Researcher: The target is an Enterococcus protein containing a 4'-phosphopantetheinyl transferase domain, possibly just one domain of it. The site is mostly strands, mixing hydrophobic and acidic side chains. The binder is an antibody Fv with heavy (HC) and light (LC) chains, each numbered sequentially.

Target: MMDEAIIILKEQVGITTQETDWGFESVTAEREELDPTIIKVTNTDLPKLVLTHLYLYVEQESGKDFVVYFITDTTSSCEYTRGILVEGKLHWYSYGESHD

Starting design: VH: QVQLQQSGPEDVKPGASVKISCKASGYANTFGVYNWNWVKQSPGKGLEWLAHIIIEFLIRYNPSLKSRATLTVDKSSSTVYLELRSLTSEDSSVYYCARGKGRFFGEPIGYWGQGTTVTVSS VL: DIVMTQTPSSLPVSLGDQASISCRSSQSLLLSNGENLLEWYLQKPGQSPKLLIYKASNRFSGVPDRFSGSGSGTDFTLKISRVEAEDLGIYYCFQKYQSPLTFGAGTKLELK

Predicted structure:
């Protein structure tokens, strides 16, 4: 997922980064706990419990923060959606690969 | 320097609602990049985590609130709110807001407001 | 819910003593990256809680080096090498591994 966060930021925002530029965190959440803007852009029903993977890059000159997130099942075997928050606001999103 | 100023004490009757505010000063442009927390302390008891938010991503509540609470944010005033509804005497407590050092929930919760006392009496 | 068990509930000390406070969690707090999502707080009478230690062993800014945290997984310890009067109060451990986030019941550090 780190490599994918680096690629997504470069492709969608035009910023090149290295692994050492990023922090990451994974947090279990119930689907009702997700912000409505995140839920609205998923194309599948989320299970009751998901794992949220957050990758943080802070641009040194501006202090702007970029979060690449991935939402998966609790085993990280199925991805439901991914996206970019810029300064806490949804900038870009896509769905993950389904078993379909 | 980060300062968190909470609203003043509340004396209310059972069944009422209160809305506690927590105003952050000194970080107007970076308000949205931190995680925010609410913590309760009943008289003579320990601390109970109530809720936290990553703005525009995730809000989690302690189930002990039984859906009686709403955490909201006003970015324009750099203020976080906790609304508590259907109050009982068990809600009589000091309520603290607290800010994490960064966006991630794993970041240390290093900055605390002074507390807001809510007294629910019949 | 993750239950946090602190021992002892009360710890009488003399100034200058070493103090040791235990915190045990009902589940591991260890992330795959090797970090433990455990914090230690001190609350003095009439004050807000103050963060002492985060991620089990890191001192927060401004915390004296007489405070040290150790442990991993389910067993954690806070040590104070030489207790000072300003260290008296109630100590809480706090897990941030799983919602709901939970505190221990507290350990009161008090003079003999």
């Amino acid at each position: 997922m780190m490599d994918e966060a680096i690629i997504i930021l470069k492709e969608q925002v035009g910023i090149t980064t290295q692994e050492t530029d990023w922090g990451f965190e994974s947090v279990t959440a119930e689907r009702e706990e997700l912000d409505p803007t995140i839920i609205k852009v998923t194309n599948t029903d989320l299970p009751k419990l998901v794992l949220t993977h957050l990758y943080l890059y802070v641009e040194q000159e501006s202090g702007k923060d970029f979060v690449v997130y991935f939402i998966t099942d609790t085993t990280s075997s199925c991805e439901y959606t991914r996206g970019i928050l810029v300064e806490g606001k949804l900038h870009w999103y896509s769905y993950g690969e389904s078993h379909d | 320097q980060v300062q968190l100023q909470q609203s003043g004490p509340e004396d209310v009757k059972p069944g009422a609602s209160v809305k506690i505010s927590c105003k952050a000063s000194g970080y107007a442009n970076t308000f949205g990049v931190y995680n925010w927390n609410w913590v309760k302390q009943s008289p003579g008891k320990g601390l109970e985590w109530l809720a936290h938010i990553i703005i525009e991503f995730l809000i989690r509540y302690n189930p002990s609130l039984k859906s009686r609470a709403t955490l909201t944010v006003d970015k324009s005033s750099s203020t976080v709110y906790l609304e508590l509804r259907s109050l009982t005497s068990e809600d009589s407590s000091v309520y603290y807001c607290a800010r994490g050092k960064g966006r991630f929930f794993g970041e240390p919760i290093g900055y605390w407001g002074q507390g807001t006392t809510v007294t629910v009496s019949s | 819910d993750i239950v946090m068990t602190q021992t002892p509930s009360s710890l009488p000390v003399s100034l200058g003593d070493q103090a040791s406070i235990s915190c045990r969690s009902s589940q591991s707090l260890l992330l795959s990256n090797g970090e433990n999502l455990l914090e230690w707080y001190l609350q003095k009478p009439g004050q807000s809680p103050k963060l002492l230690i985060y991620k089990a062993s890191n001192r927060f800014s401004g915390v004296p080096d007489r405070f040290s945290g150790s442990g991993s997984g389910t067993d954690f310890t806070l040590k104070i090498s030489r207790v000072e009067a300003e260290d008296l109060g109630i100590y809480y451990c706090f897990q941030k591994y799983q919602s709901p986030l939970t505190f221990g019941a507290g350990t009161k550090l008090e003079l003999k």

Modeller: Every structure and outcome here is computed by a prediction model, and none is measured in an assay. The modelled starting interface comes from HC, chiefly CDR-H2 and CDR-H3.

Researcher: What happens with HC Phe57Leu and Phe104Arg?

Modeller: The variant ranks worse than the start. HC Phe57 originally lies against target Ile38, Thr52, Leu54, Tyr69 and Leu85, while HC Phe104 covers target Gly23 to Glu25, Leu54 and Leu56. The variant cannot be placed reliably, perhaps because both greasy patches lose an aromatic partner.

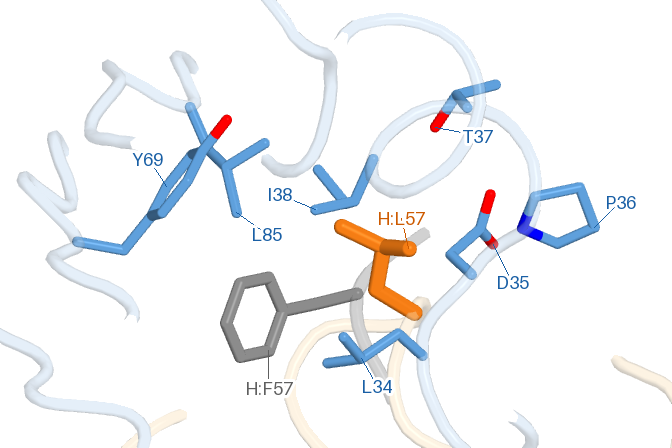
HC Phe57Leu overlaid on the earlier pose near target Ile38, Tyr69 and Leu85, with the old side chain gray, the new orange and target residues blue. The close-ups each come from a single predicted structure, whose polar contacts are dashed; some don't hold up in repeat predictions, and the text doesn't count them.

Researcher: And HC Phe57Asp with Phe104Leu?

Modeller: A large predicted loss, with no dependable pose. Burying aspartate among hydrophobic residues is probably costly, though the smaller leucine may contribute.

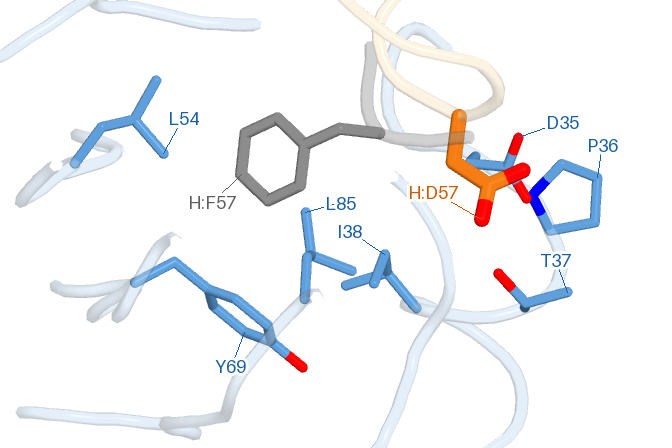
HC Phe57Asp overlaid on the earlier pose near target Ile38, Leu54 and Tyr69.

Researcher: What about HC Glu56Arg and Gly106Lys?

Modeller: That ranks far better and becomes the running best. HC Glu56 only touches target Gly88, whereas arginine adds salt bridges to target Asp65 and Glu87, replacing HC Arg103 as Asp65's partner. HC Lys106 keeps the backbone hydrogen bond to target Glu25 and adds a bond to target Ser26's backbone. Positive charge plausibly suits this acidic surface, but the mutations share the credit.

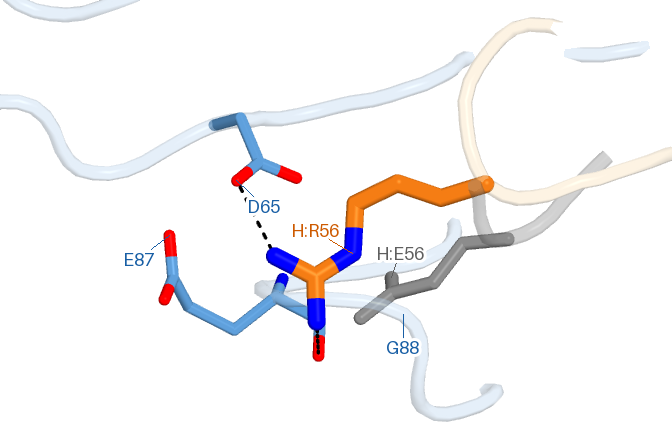
HC Glu56Arg with target Asp65, Glu87 and Gly88, the old binder overlaid on the new pose.

Researcher: How do HC Arg103Trp and Phe104Val fare?

Modeller: Far worse than the running best. Tryptophan keeps arginine's contact with target Leu56 and reaches Gly23, but valine only grazes target Phe24 and Glu25. It seems too short to cover the strand as phenylalanine does.

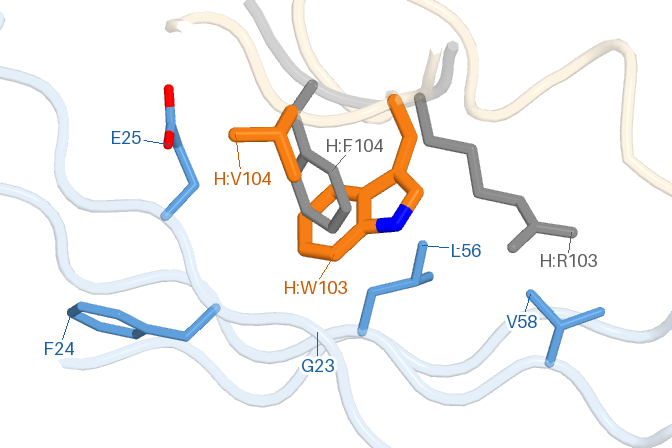
HC Arg103Trp and Phe104Val beside target Gly23, Phe24, Glu25 and Leu56.

Researcher: HC Arg60Lys with Phe105Met?

Modeller: The predicted loss is large. Lysine retains the hydrogen bond to target Thr28's backbone and gains a salt bridge to target Glu33; methionine retains the backbone bond to target Glu25. However, the pose shifts, and HC Ile54 and Ile55 lose hydrophobic contacts, which may outweigh the new bridge.

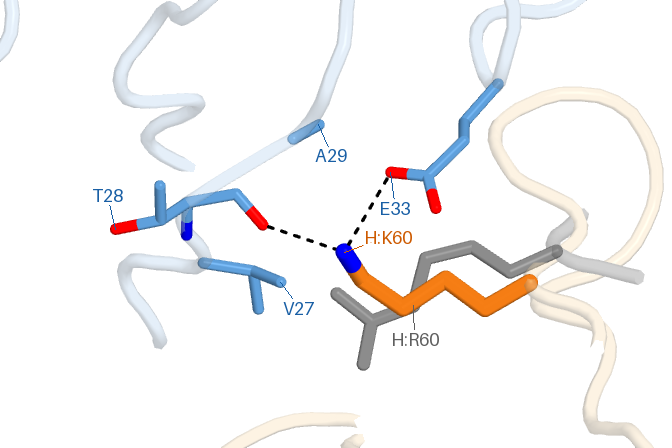
HC Arg60Lys near target Thr28 and Glu33.

Researcher: What do HC Arg56Met and Phe104Ile do?

Modeller: They rank far worse. Neutral methionine gives up the salt bridges to target Asp65 and Glu87, and isoleucine holds only target Glu25 from the ring's broad footprint. Either could account for the drop.

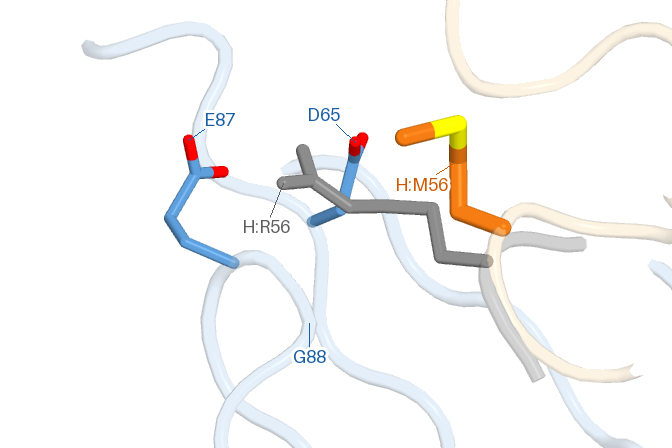
HC Arg56Met near target Asp65, Glu87 and Gly88.

Researcher: And HC Thr30Ser with Ile55Leu?

Modeller: A predicted gain, so both enter the running best. Serine, in CDR-H1, meets target Val58, where threonine has no stable contact. Leucine keeps target Leu54 and Leu56 but loses Val67, and HC Phe57 gains target Leu34. Removing branching near the backbone may let the loops settle more closely.

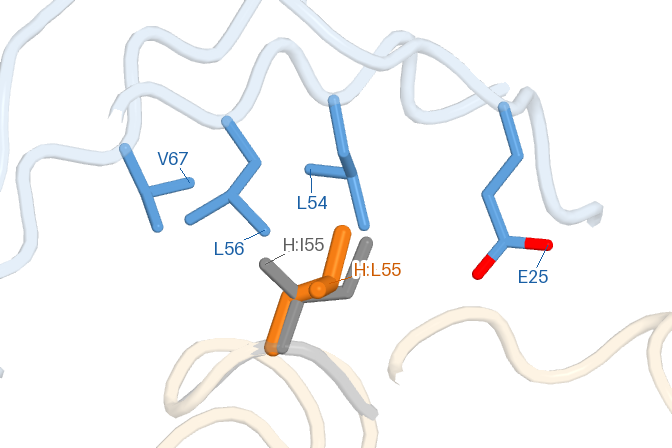
HC Ile55Leu near target Leu54, Leu56 and Val67.

Researcher: What about HC Leu58Phe and Arg60Met?

Modeller: The ranking falls sharply, and the pose is uncertain. In the running best, HC Leu58 rests against target Ala29 and Glu33. A ring may crowd that spot, while methionine cannot donate arginine's side-chain hydrogen bonds.

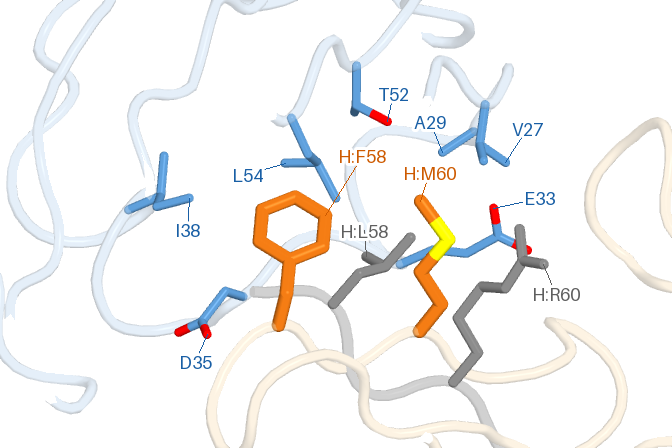
HC Leu58Phe and Arg60Met near target Val27, Ala29 and Glu33.

Researcher: HC Ile59Tyr with Phe104Arg?

Modeller: This ranks far worse. Isoleucine only brushes target Glu33, and tyrosine forms a backbone hydrogen bond there. But arginine merely skims target Gly23 to Glu25 and misses Leu56, suggesting that a positive charge cannot replace the ring's coverage.

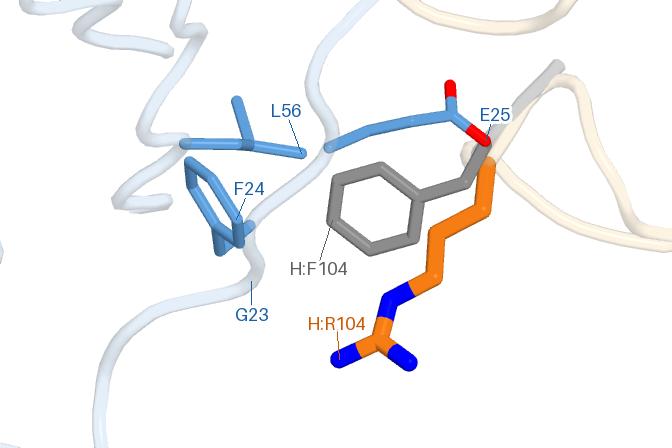
HC Phe104Arg beside target Gly23, Phe24, Glu25 and Leu56.

Researcher: How about HC Leu55Trp and Arg103Phe?

Modeller: They bring a large predicted loss. Phenylalanine keeps arginine's contact with target Leu56. Tryptophan spreads beyond leucine's footprint onto target Gly23 to Glu25, and HC Phe104 loses target Leu56, so the two rings may compete for one surface.

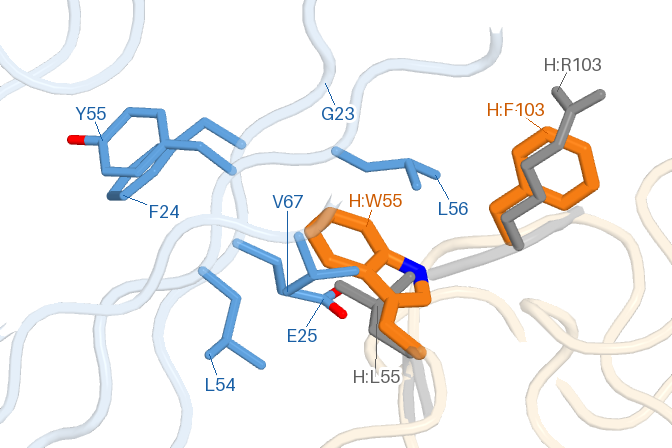
HC Leu55Trp and Arg103Phe near target Phe24, Leu54 and Leu56.

Researcher: And HC Asn29Arg with Arg60Lys?

Modeller: The ranking is essentially unchanged, and neither is kept. HC Arg29 trades asparagine's contact with target Gly63 for hydrogen bonds to the backbone of target Gln60 and Glu61. HC Lys60 again bonds to target Thr28 and Glu33. Lysine looks tolerable, which casts suspicion on HC Phe105Met in the earlier pairing, without isolating it.

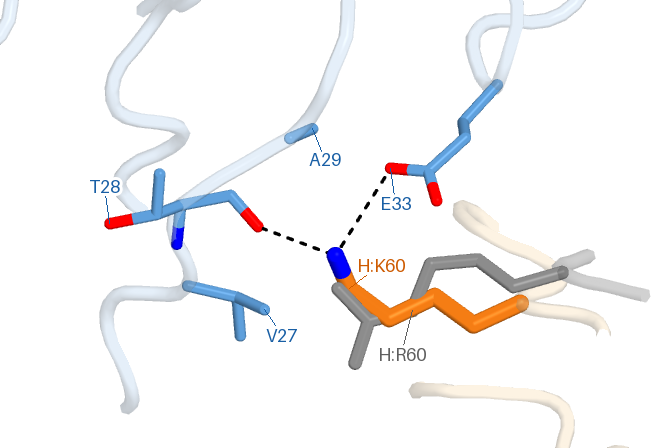
HC Arg60Lys beside target Val27, Thr28, Ala29 and Glu33.

Researcher: What follows from HC Leu58Tyr and Arg103Ser?

Modeller: A steep predicted loss. Tyrosine gives up leucine's contact with target Glu33 but reaches Val27 and Leu34 and hydrogen-bonds to Thr52. Serine scarcely reaches target Leu56, and HC Ser30 loses target Val58. Those losses may outweigh the additions.

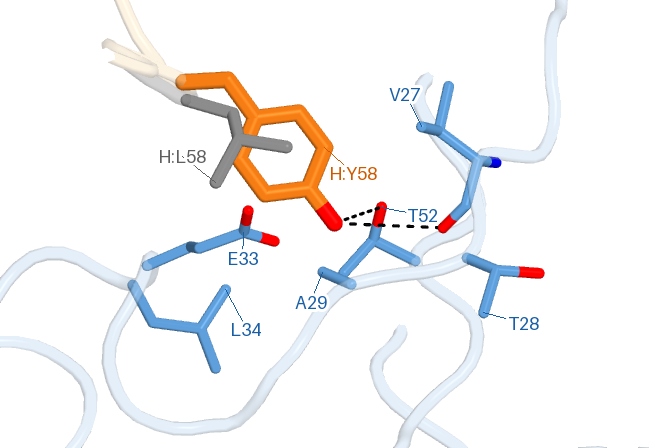
HC Leu58Tyr near target Val27, Leu34 and Thr52.

Researcher: HC Phe57Ser with Phe105Arg?

Modeller: Far worse, with no trustworthy placement. Serine presumably leaves HC Phe57's hydrophobic pocket unfilled. HC Phe105 bonds to target Glu25 through its backbone, so the contacts say little about arginine's part.

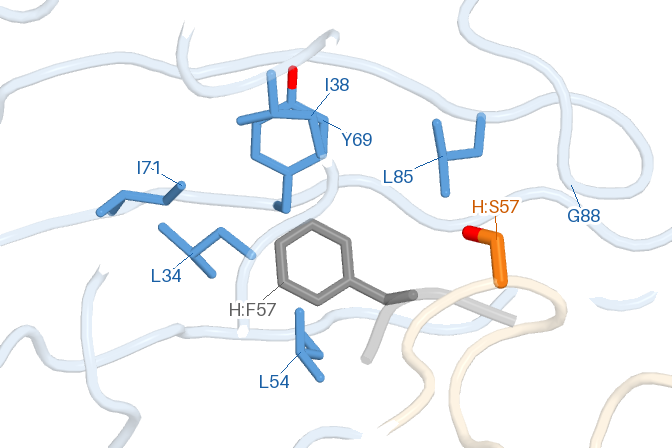
HC Phe57Ser overlaid on the earlier pose near target Ile38, Tyr69 and Leu85.

Researcher: What about HC Phe57Tyr and Arg60Thr?

Modeller: That variant ranks far worse and cannot be positioned with confidence. Tyrosine brings a hydroxyl to a largely nonpolar pocket, and threonine is probably too short for arginine's bond to target Thr28.

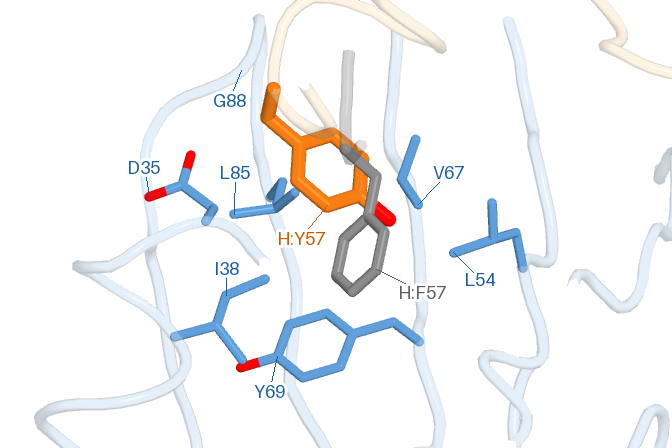
HC Phe57Tyr near target Ile38, Leu54, Tyr69 and Leu85.

Researcher: And HC Arg56Tyr with Phe57Tyr?

Modeller: The prediction is a large loss. HC Tyr57 keeps most of phenylalanine's contacts and hydrogen-bonds to target Thr52, so the ring can fit. HC Tyr56 hydrogen-bonds to target Asp65 but forfeits arginine's salt bridges, a plausible cause of the drop.

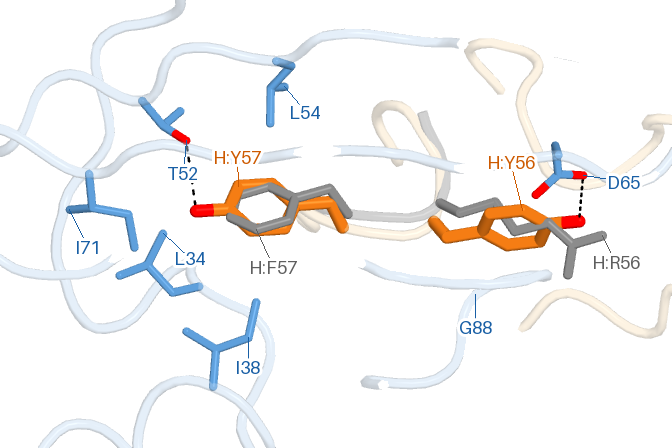
HC Phe57Tyr and Arg56Tyr near target Thr52, Leu54, Asp65 and Gly88.

Researcher: How do HC Ile54Val and Ile59Val compare?

Modeller: They rank worse. Shortening HC Ile54 reduces its contact with target Val27 to a light touch, while HC Val59, like isoleucine, only grazes target Glu33. HC Ser30 also loses target Val58, consistent with a looser fit.

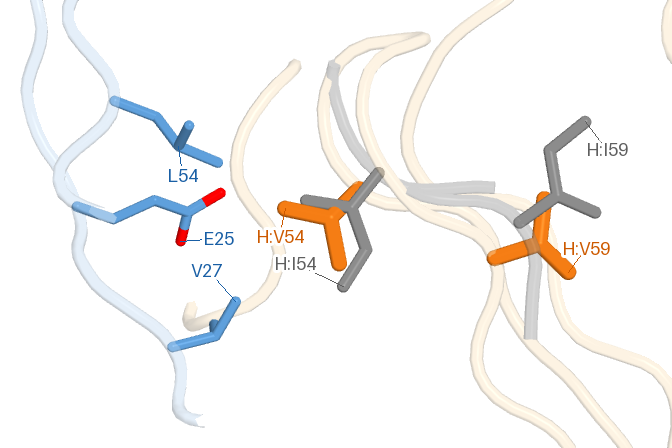
HC Ile54Val and Ile59Val, with target Glu25, Val27 and Leu54.

Researcher: What about HC Asn29Lys and Arg103Tyr?

Modeller: The pair ranks better and joins the running best. Lysine keeps asparagine's contact with target Gly63 and adds a hydrogen bond to target Gln60's backbone. Tyrosine extends arginine's contact with target Leu56 to Val58. With HC Arg56 pairing with target Asp65, this position may be free to favor hydrophobic contact.

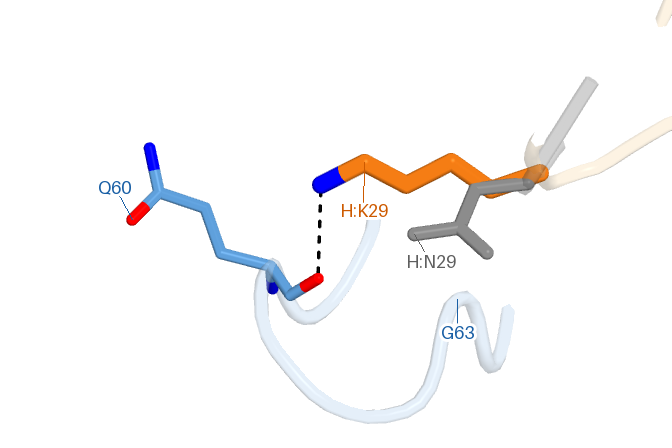
HC Asn29Lys near target Gln60 and Gly63.

Researcher: And HC Lys29Thr with Phe57Ser?

Modeller: It ranks far below the running best. Threonine loses the bond to target Gln60. Serine gains a backbone bond to target Asp35 but keeps only Leu54 from the ring's pocket, probably leaving a cavity.

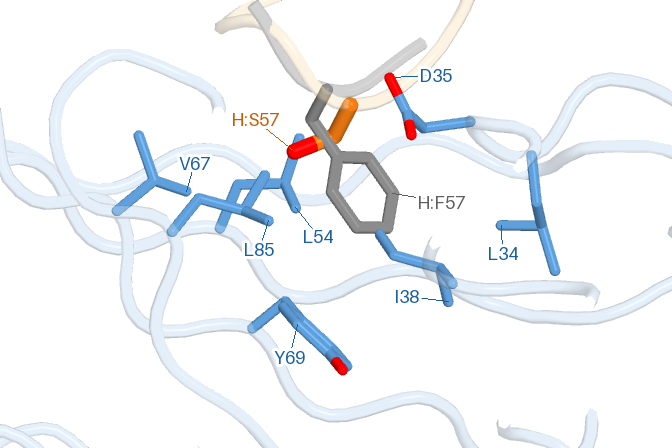
HC Phe57Ser near target Asp35, Ile38, Leu54 and Tyr69.

Researcher: Which design is best overall?

Modeller: The one carrying HC Asn29Lys, Thr30Ser, Ile55Leu, Glu56Arg, Arg103Tyr and Gly106Lys, with LC unchanged. It ranks far better than the start, and its predicted interface is confident.

Final design: VH: QVQLQQSGPEDVKPGASVKISCKASGYAKSFGVYNWNWVKQSPGKGLEWLAHIILRFLIRYNPSLKSRATLTVDKSSSTVYLELRSLTSEDSSVYYCARGKGYFFKEPIGYWGQGTTVTVSS VL: DIVMTQTPSSLPVSLGDQASISCRSSQSLLLSNGENLLEWYLQKPGQSPKLLIYKASNRFSGVPDRFSGSGSGTDFTLKISRVEAEDLGIYYCFQKYQSPLTFGAGTKLELK

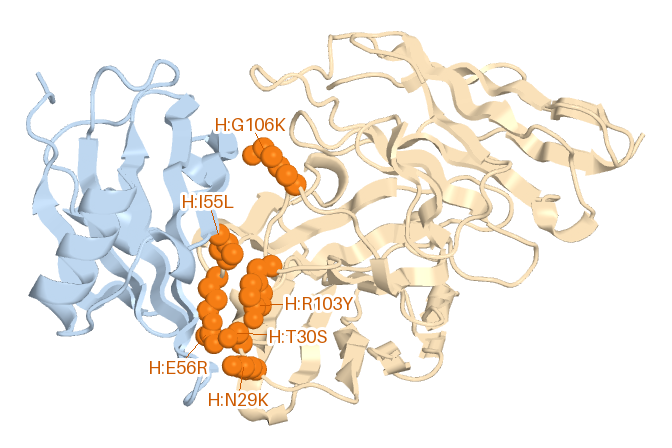
The final complex, with the target pale blue, the binder pale orange and mutated side chains as orange spheres.

Researcher: What does this target want from a binder?

Modeller: The predictions favor HC Phe57 in the pocket around target Ile38, Tyr69 and Leu85, and HC Phe104 across target Gly23 to Glu25. They favor HC Arg56 between target Asp65 and Glu87, long basic side chains at HC 29, 60 and 106 near target backbone, and HC Tyr103 over target Leu56 and Val58. Aliphatic HC Ile54, Leu55 and Leu58 complete the fit, alongside small HC Ser30 and HC Phe105's backbone bond.

They disfavor replacing either anchoring phenylalanine, removing the charge at HC 56 or 60, and putting rings at HC 55 or 58. Since the mutations come in pairs, each single-position preference is an inference.